Interviewer: The target is an alphaproteobacterial protein containing a C-type lysozyme inhibitor domain: MAPLALSACASTQTVLSRPATEVYRTDLSVNKVAFCLANKNNVAVLDQDDGAKIVLLKNGYRAVSKAFTIYPDGRGSRVEVRDGFKTLGGIWKQCVLPARGA

The starting binder is an antibody Fv: VH: QVQLVQSGAEVKKPGASVKVSCKASGYTFTNNEMHWVRQAPGQGLEWVGWIEPLFGIRFYAQKFRGRVTMTRDTSISTAYMELSRLRSDDTAVYYCAREGDDGYYGYLAYWGRGTLVTVSS VL: QAVLTQPPSVSGAPGQRVTISCTGSSSNNLGDNYVHWYQQLPGTAPKLLIYGNNKRPSGVPDRFSGSKSGTSASLAITGLQAEDEADYYCQSDDDGGVAAVFGGGTQLTVL

Here is the predicted structure of the unmutated complex.
Amino acid sequence: MAPLALSACASTQTVLSRPATEVYRTDLSVNKVAFCLANKNNVAVLDQDDGAKIVLLKNGYRAVSKAFTIYPDGRGSRVEVRDGFKTLGGIWKQCVLPARGA
Amino acid sequence: QVQLVQSGAEVKKPGASVKVSCKASGYTFTNNEMHWVRQAPGQGLEWVGWIEPLFGIRFYAQKFRGRVTMTRDTSISTAYMELSRLRSDDTAVYYCAREGDDGYYGYLAYWGRGTLVTVSS
Amino acid sequence: QAVLTQPPSVSGAPGQRVTISCTGSSSNNLGDNYVHWYQQLPGTAPKLLIYGNNKRPSGVPDRFSGSKSGTSASLAITGLQAEDEADYYCQSDDDGGVAAVFGGGTQLTVL
Repeated sequence: MAPLALSACASTQTVLSRPATEVYRTDLSVNKVAFCLANKNNVAVLDQDDGAKIVLLKNGYRAVSKAFTIYPDGRGSRVEVRDGFKTLGGIWKQCVLPARGA
Repeated sequence: QVQLVQSGAEVKKPGASVKVSCKASGYTFTNNEMHWVRQAPGQGLEWVGWIEPLFGIRFYAQKFRGRVTMTRDTSISTAYMELSRLRSDDTAVYYCAREGDDGYYGYLAYWGRGTLVTVSS
Repeated sequence: QAVLTQPPSVSGAPGQRVTISCTGSSSNNLGDNYVHWYQQLPGTAPKLLIYGNNKRPSGVPDRFSGSKSGTSASLAITGLQAEDEADYYCQSDDDGGVAAVFGGGTQLTVL
């Protein structure tokens, strides 16, 4: 098919320009959320303006499968999730959802 | 045609800070990452970090974390690198370099002419 | 400590072929990552010579070529000319694909 068109659609700038597909609010700090996401997926934490953090999950062709923007929100965080590809579930949700009874 | 015009040479004392600018023209400034690379006299190239100018995303080499800040002003298509707590071994030519976008990641397609920063007492 | 290894120097006579190696280690991700090459003439900024292992940007003569096999890459220069006397650097990404990693550089002398 047209691999260059698919690659361009999954670039960092392309994915981050999309509307968020999910939004989470948590009492965890920006650093705790970012560390959890990065550690669970063996990727780096990137810095953004105004104290936000970015975590990018990429496939073996370096296309972005998911992007997380983690904003300060009071003492906790607001996490915007953007999909490069449609996915269901994943190991990242434990980083943005509170523990039971939290 | 892509051009990267850097600010002029700087002489600084140990402990000071320096802020180098890199004005881009000939392309849409926000489309490409801008890297900073330095070269001490007689030495090889050393990567300092990059900034993605659309969203302001930054990543620095570990050696420089805590001392370097990369910023940009999109209204004037200019990237900046600020290095603080300067030491004599920070004396180097500092280059800005724009990442290419021809379907391949991580190559530095266009380079500024460099800014000499000299740190001496 | 991701490091790309290049020979410190190589030499050749005009008209000959030279190669410059760029080798990763198990601690660097050269095997999956593209390798790029830069030429730095004395007193000038580096210039992109090869990207994506083997692609030449416009304006680079076809006597410059790149190749990559596993954790090793190579720059070849045929028809060596005096103006090719320069420093050559390879560059790739780190394991995480976010940081650039340069080789130590190779000084080419044309005899």

Where do they meet?

Designer: Every structure and outcome here is computed, not measured, so real binding may differ. HC and LC mark the binder's heavy and light chains, each numbered sequentially; unprefixed residues are the target's.

In CDR-H2, HC E52, HC L54 and HC F55 meet a helix around Q13, while HC I57, HC R58 and HC F59 follow a strand around L46. CDR-H3 and the light chain reach the loop residue R62.

Interviewer: Following HC L54→N, HC F55→W and LC G97→I, how does binding compare with the start, our reference?

Designer: It is predicted to be far worse. HC L54 rested against Q13, HC F55 covered Q13 and L16, and LC G97 had no stable contact. The variant cannot be placed reliably, so its contacts are unknown.

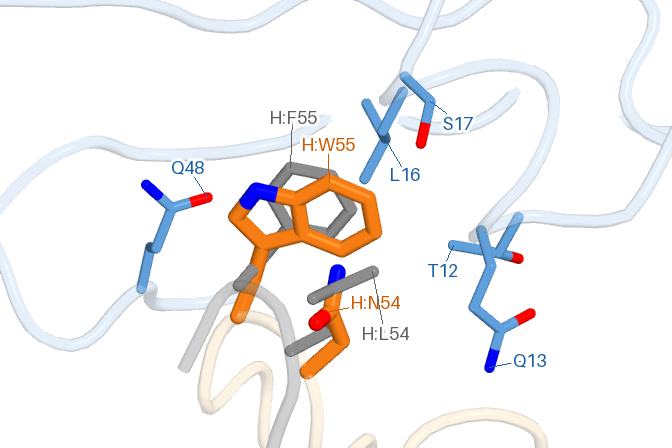
HC F55→W and HC L54→N by Q13 and L16, with old side chains gray, new ones orange and target residues blue. These views use one predicted model apiece and draw its polar contacts as dashes; some don't hold up in repeat predictions, and the text doesn't count them.

Interviewer: Would HC F55→Y, HC F59→M and LC D93→E impair recognition?

Designer: Yes, severely, in the prediction. The original residues met the helix, the A44 and L46 patch, and R62, respectively. With no dependable pose, the loss cannot be traced to any one.

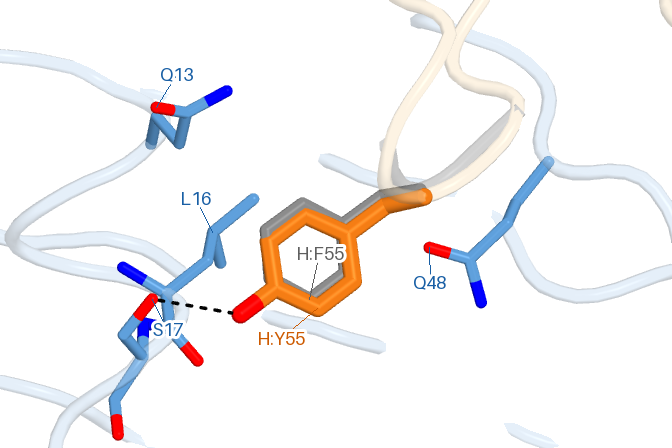
HC F55→Y near Q13, L16 and Q48.

Interviewer: What do HC F55→L and LC G97→E do to the complex's strength?

Designer: They are expected to weaken it greatly, and the pose becomes uncertain. Leucine may cover the helix less well than a flat ring, but the added charge or lost glycine flexibility could also matter.

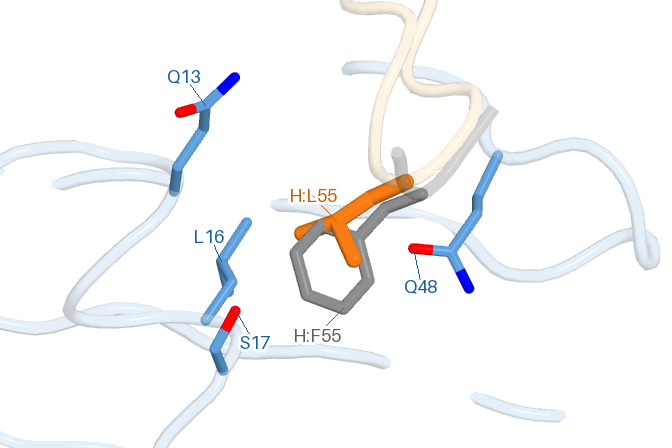
HC F55→L near Q13, L16 and S17.

Interviewer: How does a variant with HC L54→I, HC F55→L and HC I57→F compare?

Designer: It is modelled to bind far worse, without a settled pose. The first two positions lined the helix, and HC I57 lay against L46 and I54. All remain hydrophobic, which suggests that shape matters here.

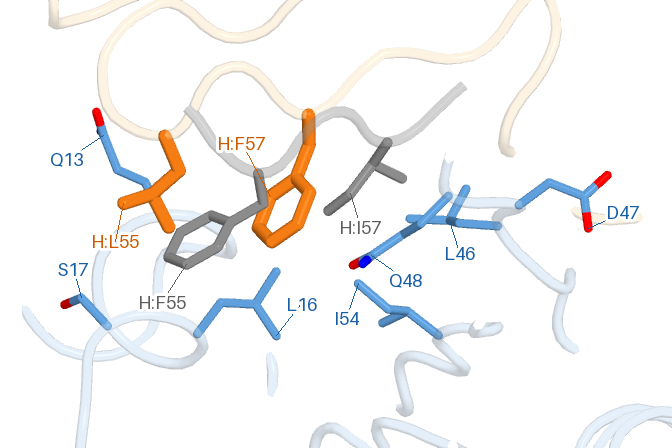
HC I57→F and HC F55→L with Q13, L16, L46 and I54.

Interviewer: HC N31→S, HC E52→R and HC F55→Y would impair recognition: true or false?

Designer: True, predicted recognition falls sharply. HC N31 only grazed Q13, whereas HC E52 hydrogen-bonded to it. A longer, oppositely charged arginine may not fit, but HC F55 changes too, and there is no trustworthy pose to inspect.

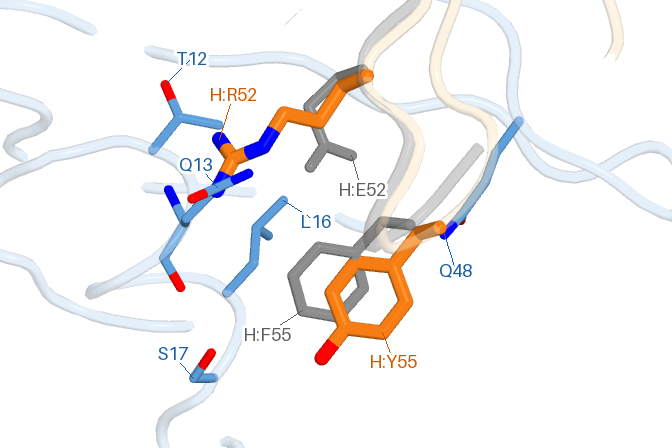
HC F55→Y and HC E52→R, overlaid on the earlier pose, near Q13 and L16.

Interviewer: What happens to the complex with LC G96→K and LC A99→S?

Designer: It is predicted to strengthen. Neither position had a stable contact, and LC S99 still has none, but LC K96 now lies against N42 and V43. Lysine's length plausibly spans a gap to that loop, though the serine may contribute. Both carry forward into the new reference.

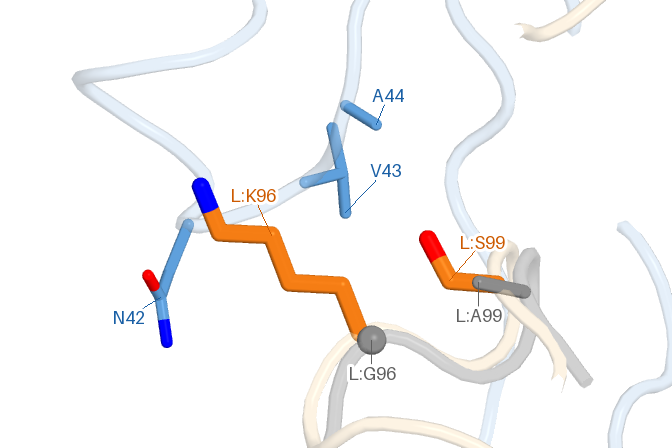
LC G96→K and LC A99→S with N42, V43 and A44.

Interviewer: After HC Y107→A, LC D93→S and LC K96→G, how does binding compare?

Designer: Computed binding is far worse than the reference's. LC S93 cannot keep the salt bridge to R62, and LC G96 only skims N42 and V43. HC position 107 has no stable contact either way. New contacts elsewhere, including HC D102 with S7, apparently fail to compensate.

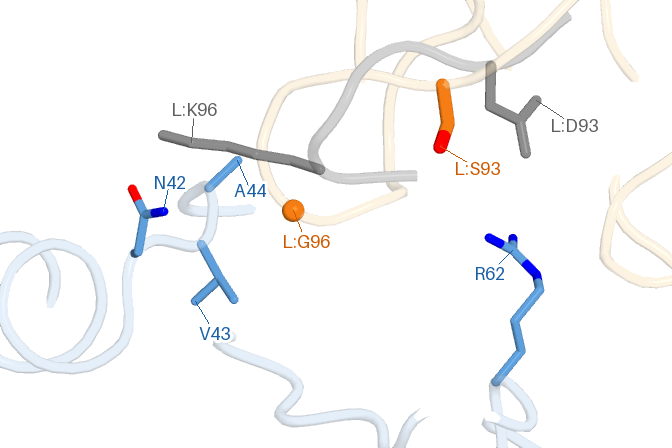
LC K96→G and LC D93→S with N42, V43 and R62.

Interviewer: Would HC Y105→E, HC Y107→L and LC G97→H impair recognition?

Designer: No, it is predicted to improve. HC Y105 leaned on R62, whereas glutamate forms salt bridges with K58 and R62, which seems to suit this positive patch. LC H97 settles against R62, which glycine only brushed, and HC L107 makes no stable contact. The salt bridges from LC D93 to R62 and HC R58 to D49 are lost. All three substitutions enter the reference, their separate contributions unknown.

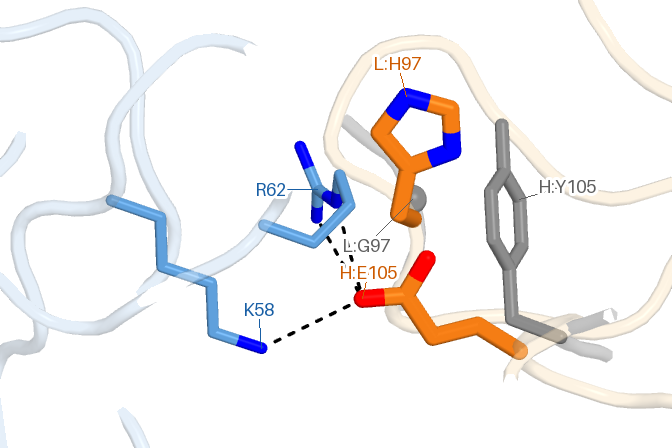
HC Y105→E and LC G97→H by K58 and R62, with the old binder overlaid on the new pose.

Interviewer: What do LC K96→G and LC H97→L do to the complex?

Designer: They weaken it greatly in the prediction. Lysine's coverage of N42, V43 and A44 shrinks to a faint touch on A44, and leucine lets go of R62. The earlier salt bridges return, but seem not to replace those contacts.

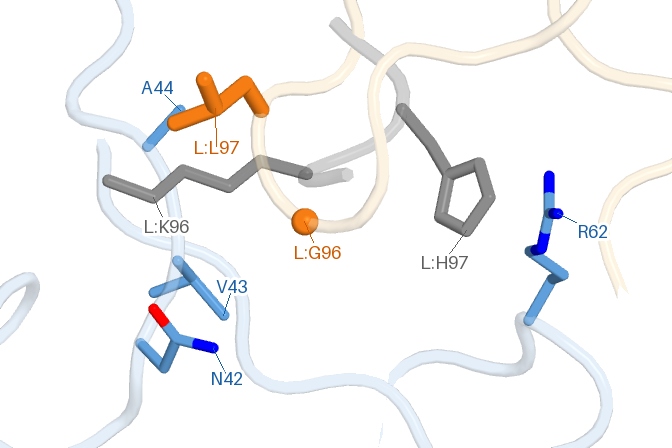
LC K96→G and LC H97→L with N42, V43, A44 and R62.

Interviewer: How does binding compare following HC E105→T, LC K96→G and LC V98→T?

Designer: It is expected to be worse. The pose shifts, and HC T105 trades the salt bridges for hydrogen bonds to the backbone of N59 and G60. Both light-chain positions loosen their hold on the loop from N42 to A44.

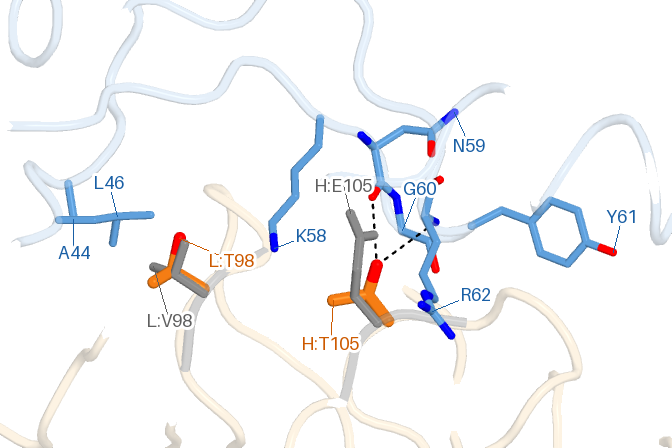
HC E105→T and LC V98→T with A44, K58, G60 and R62, the old binder overlaid on the new pose.

Interviewer: HC L54→T, HC G56→Y and HC E105→L would impair recognition: true or false?

Designer: True, the predicted loss is large, and no reliable pose emerges. HC L54 met Q13, and HC G56 shared a backbone hydrogen bond with D49, where tyrosine might crowd. Leucine also lacks the charge to pair with K58 and R62.

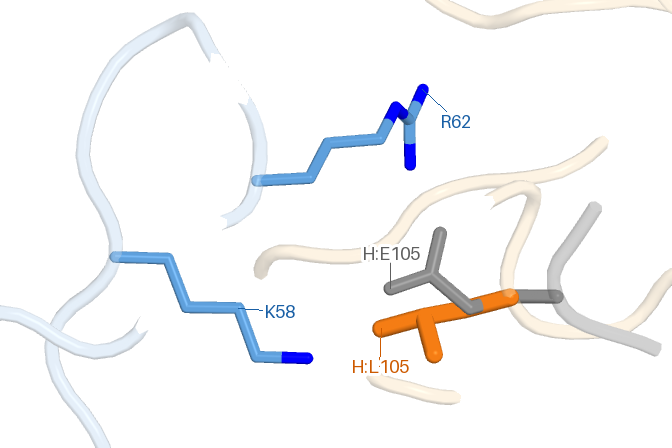
HC E105→L with K58 and R62.

Interviewer: What do HC N31→S, HC L107→Y and LC S99→A do to the complex's strength?

Designer: They are modelled to weaken it. HC position 31 still grazes Q13, the other two still lack stable contacts, and LC D93 regains its salt bridge. The contacts do not explain this result.

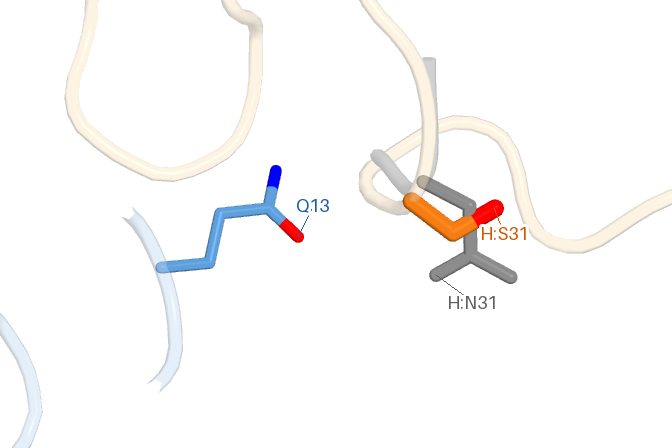
HC N31→S near Q13.

Interviewer: How does a variant with HC G100→S, HC L107→A and LC K96→G compare?

Designer: It is predicted to bind worse. Neither heavy-chain position holds the target before or after. The lysine's loop contacts vanish, and LC V98 leaves A44, a plausible cause, though indirect CDR-H3 effects remain possible.

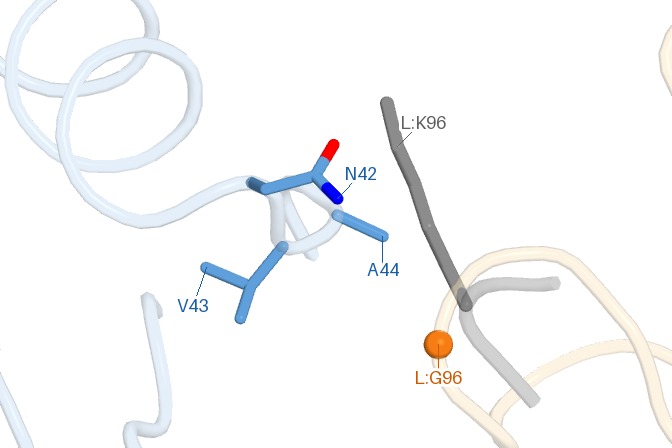
LC K96→G with N42, V43 and A44.

Interviewer: Would HC F59→Y and HC E105→D impair recognition?

Designer: No, predicted recognition stays about steady, and the reference is kept. Tyrosine covers A44 and L46 as phenylalanine did. The shorter aspartate keeps the salt bridge to R62 but not K58, while HC R58 regains its bridge to D49.

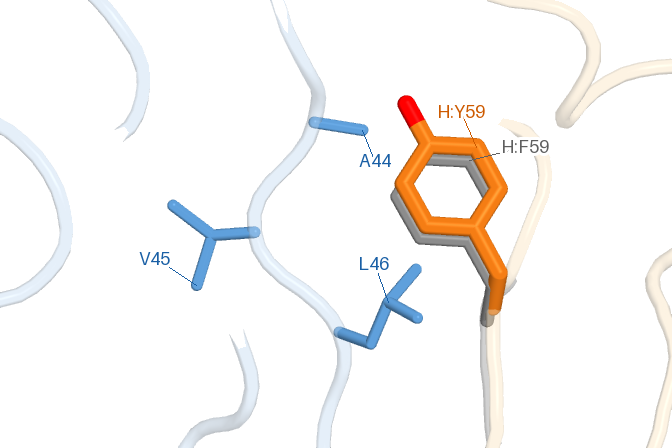
HC F59→Y near A44, V45 and L46.

Interviewer: What do HC E52→M and HC F59→Y do to the complex?

Designer: They are expected to weaken it greatly. Methionine touches T12 and Q13 but loses glutamate's hydrogen bond to Q13, and the bond from HC T30 to Q13 goes too. HC Y59 keeps its contacts and was tolerated in the previous variant, so methionine is the likelier cause.

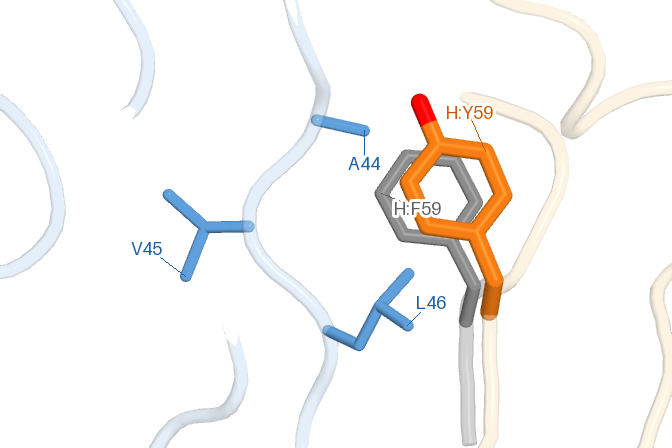
HC F59→Y with A44, V45 and L46.

Interviewer: Following HC F55→R, HC G56→R and HC R58→L, how does binding compare?

Designer: It is predicted to be far worse, with no convincing pose. These positions hydrogen-bonded through the backbone with Q48, D49 and D47, respectively. Adjacent arginines may distort that stretch, besides removing the ring that covered the helix.

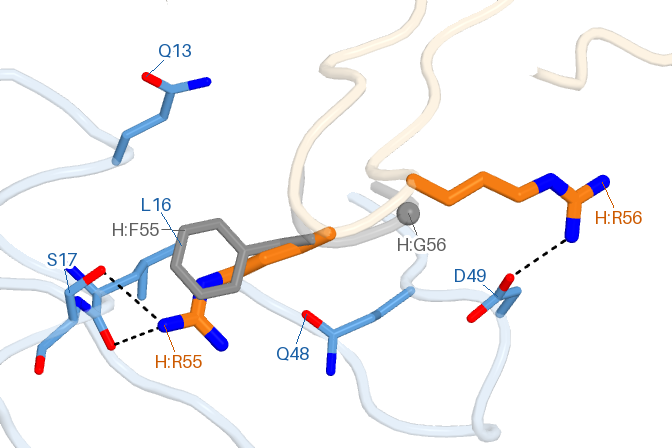
HC F55→R and HC G56→R near Q13, L16, Q48 and D49.

Interviewer: Which design is best overall?

Designer: The one carrying HC Y105→E, HC Y107→L, LC G96→K, LC G97→H and LC A99→S. It has a confidently modelled interface and is predicted to bind far better than the start: VH: QVQLVQSGAEVKKPGASVKVSCKASGYTFTNNEMHWVRQAPGQGLEWVGWIEPLFGIRFYAQKFRGRVTMTRDTSISTAYMELSRLRSDDTAVYYCAREGDDGYEGLLAYWGRGTLVTVSS VL: QAVLTQPPSVSGAPGQRVTISCTGSSSNNLGDNYVHWYQQLPGTAPKLLIYGNNKRPSGVPDRFSGSKSGTSASLAITGLQAEDEADYYCQSDDDKHVSAVFGGGTQLTVL

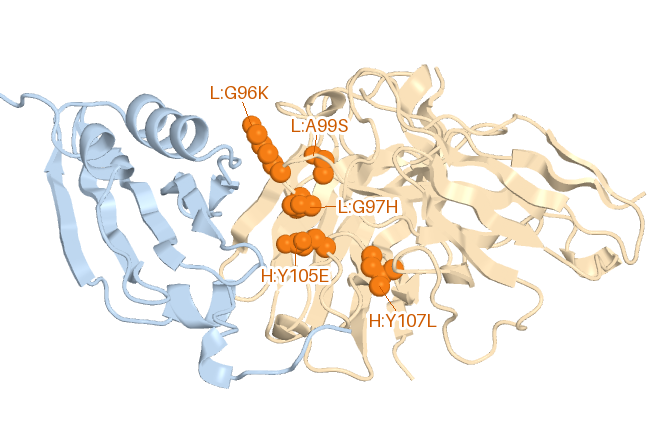
The final complex, target pale blue and binder pale orange, with side chains that differ from the start as orange spheres.

Interviewer: What does this target want from a binder?

Designer: The predictions favor a largely intact CDR-H2: HC E52 hydrogen-bonding to Q13, HC L54 and HC F55 against the helix, and HC G56 through HC R58 fitted along the strand. HC position 59 takes phenylalanine or tyrosine over A44 and L46.

They also favor an acid at HC 105 facing K58 and R62, histidine at LC 97 against R62, and a long side chain like LC K96 reaching N42 through A44, alongside LC V98.

They argue against replacing HC F55, losing the hydrogen bond at HC 52, removing the acid at HC 105, adding bulk at HC 56, or returning LC 96 to glycine. Every such variant fares worse, though each carries other substitutions, so these preferences are inferences.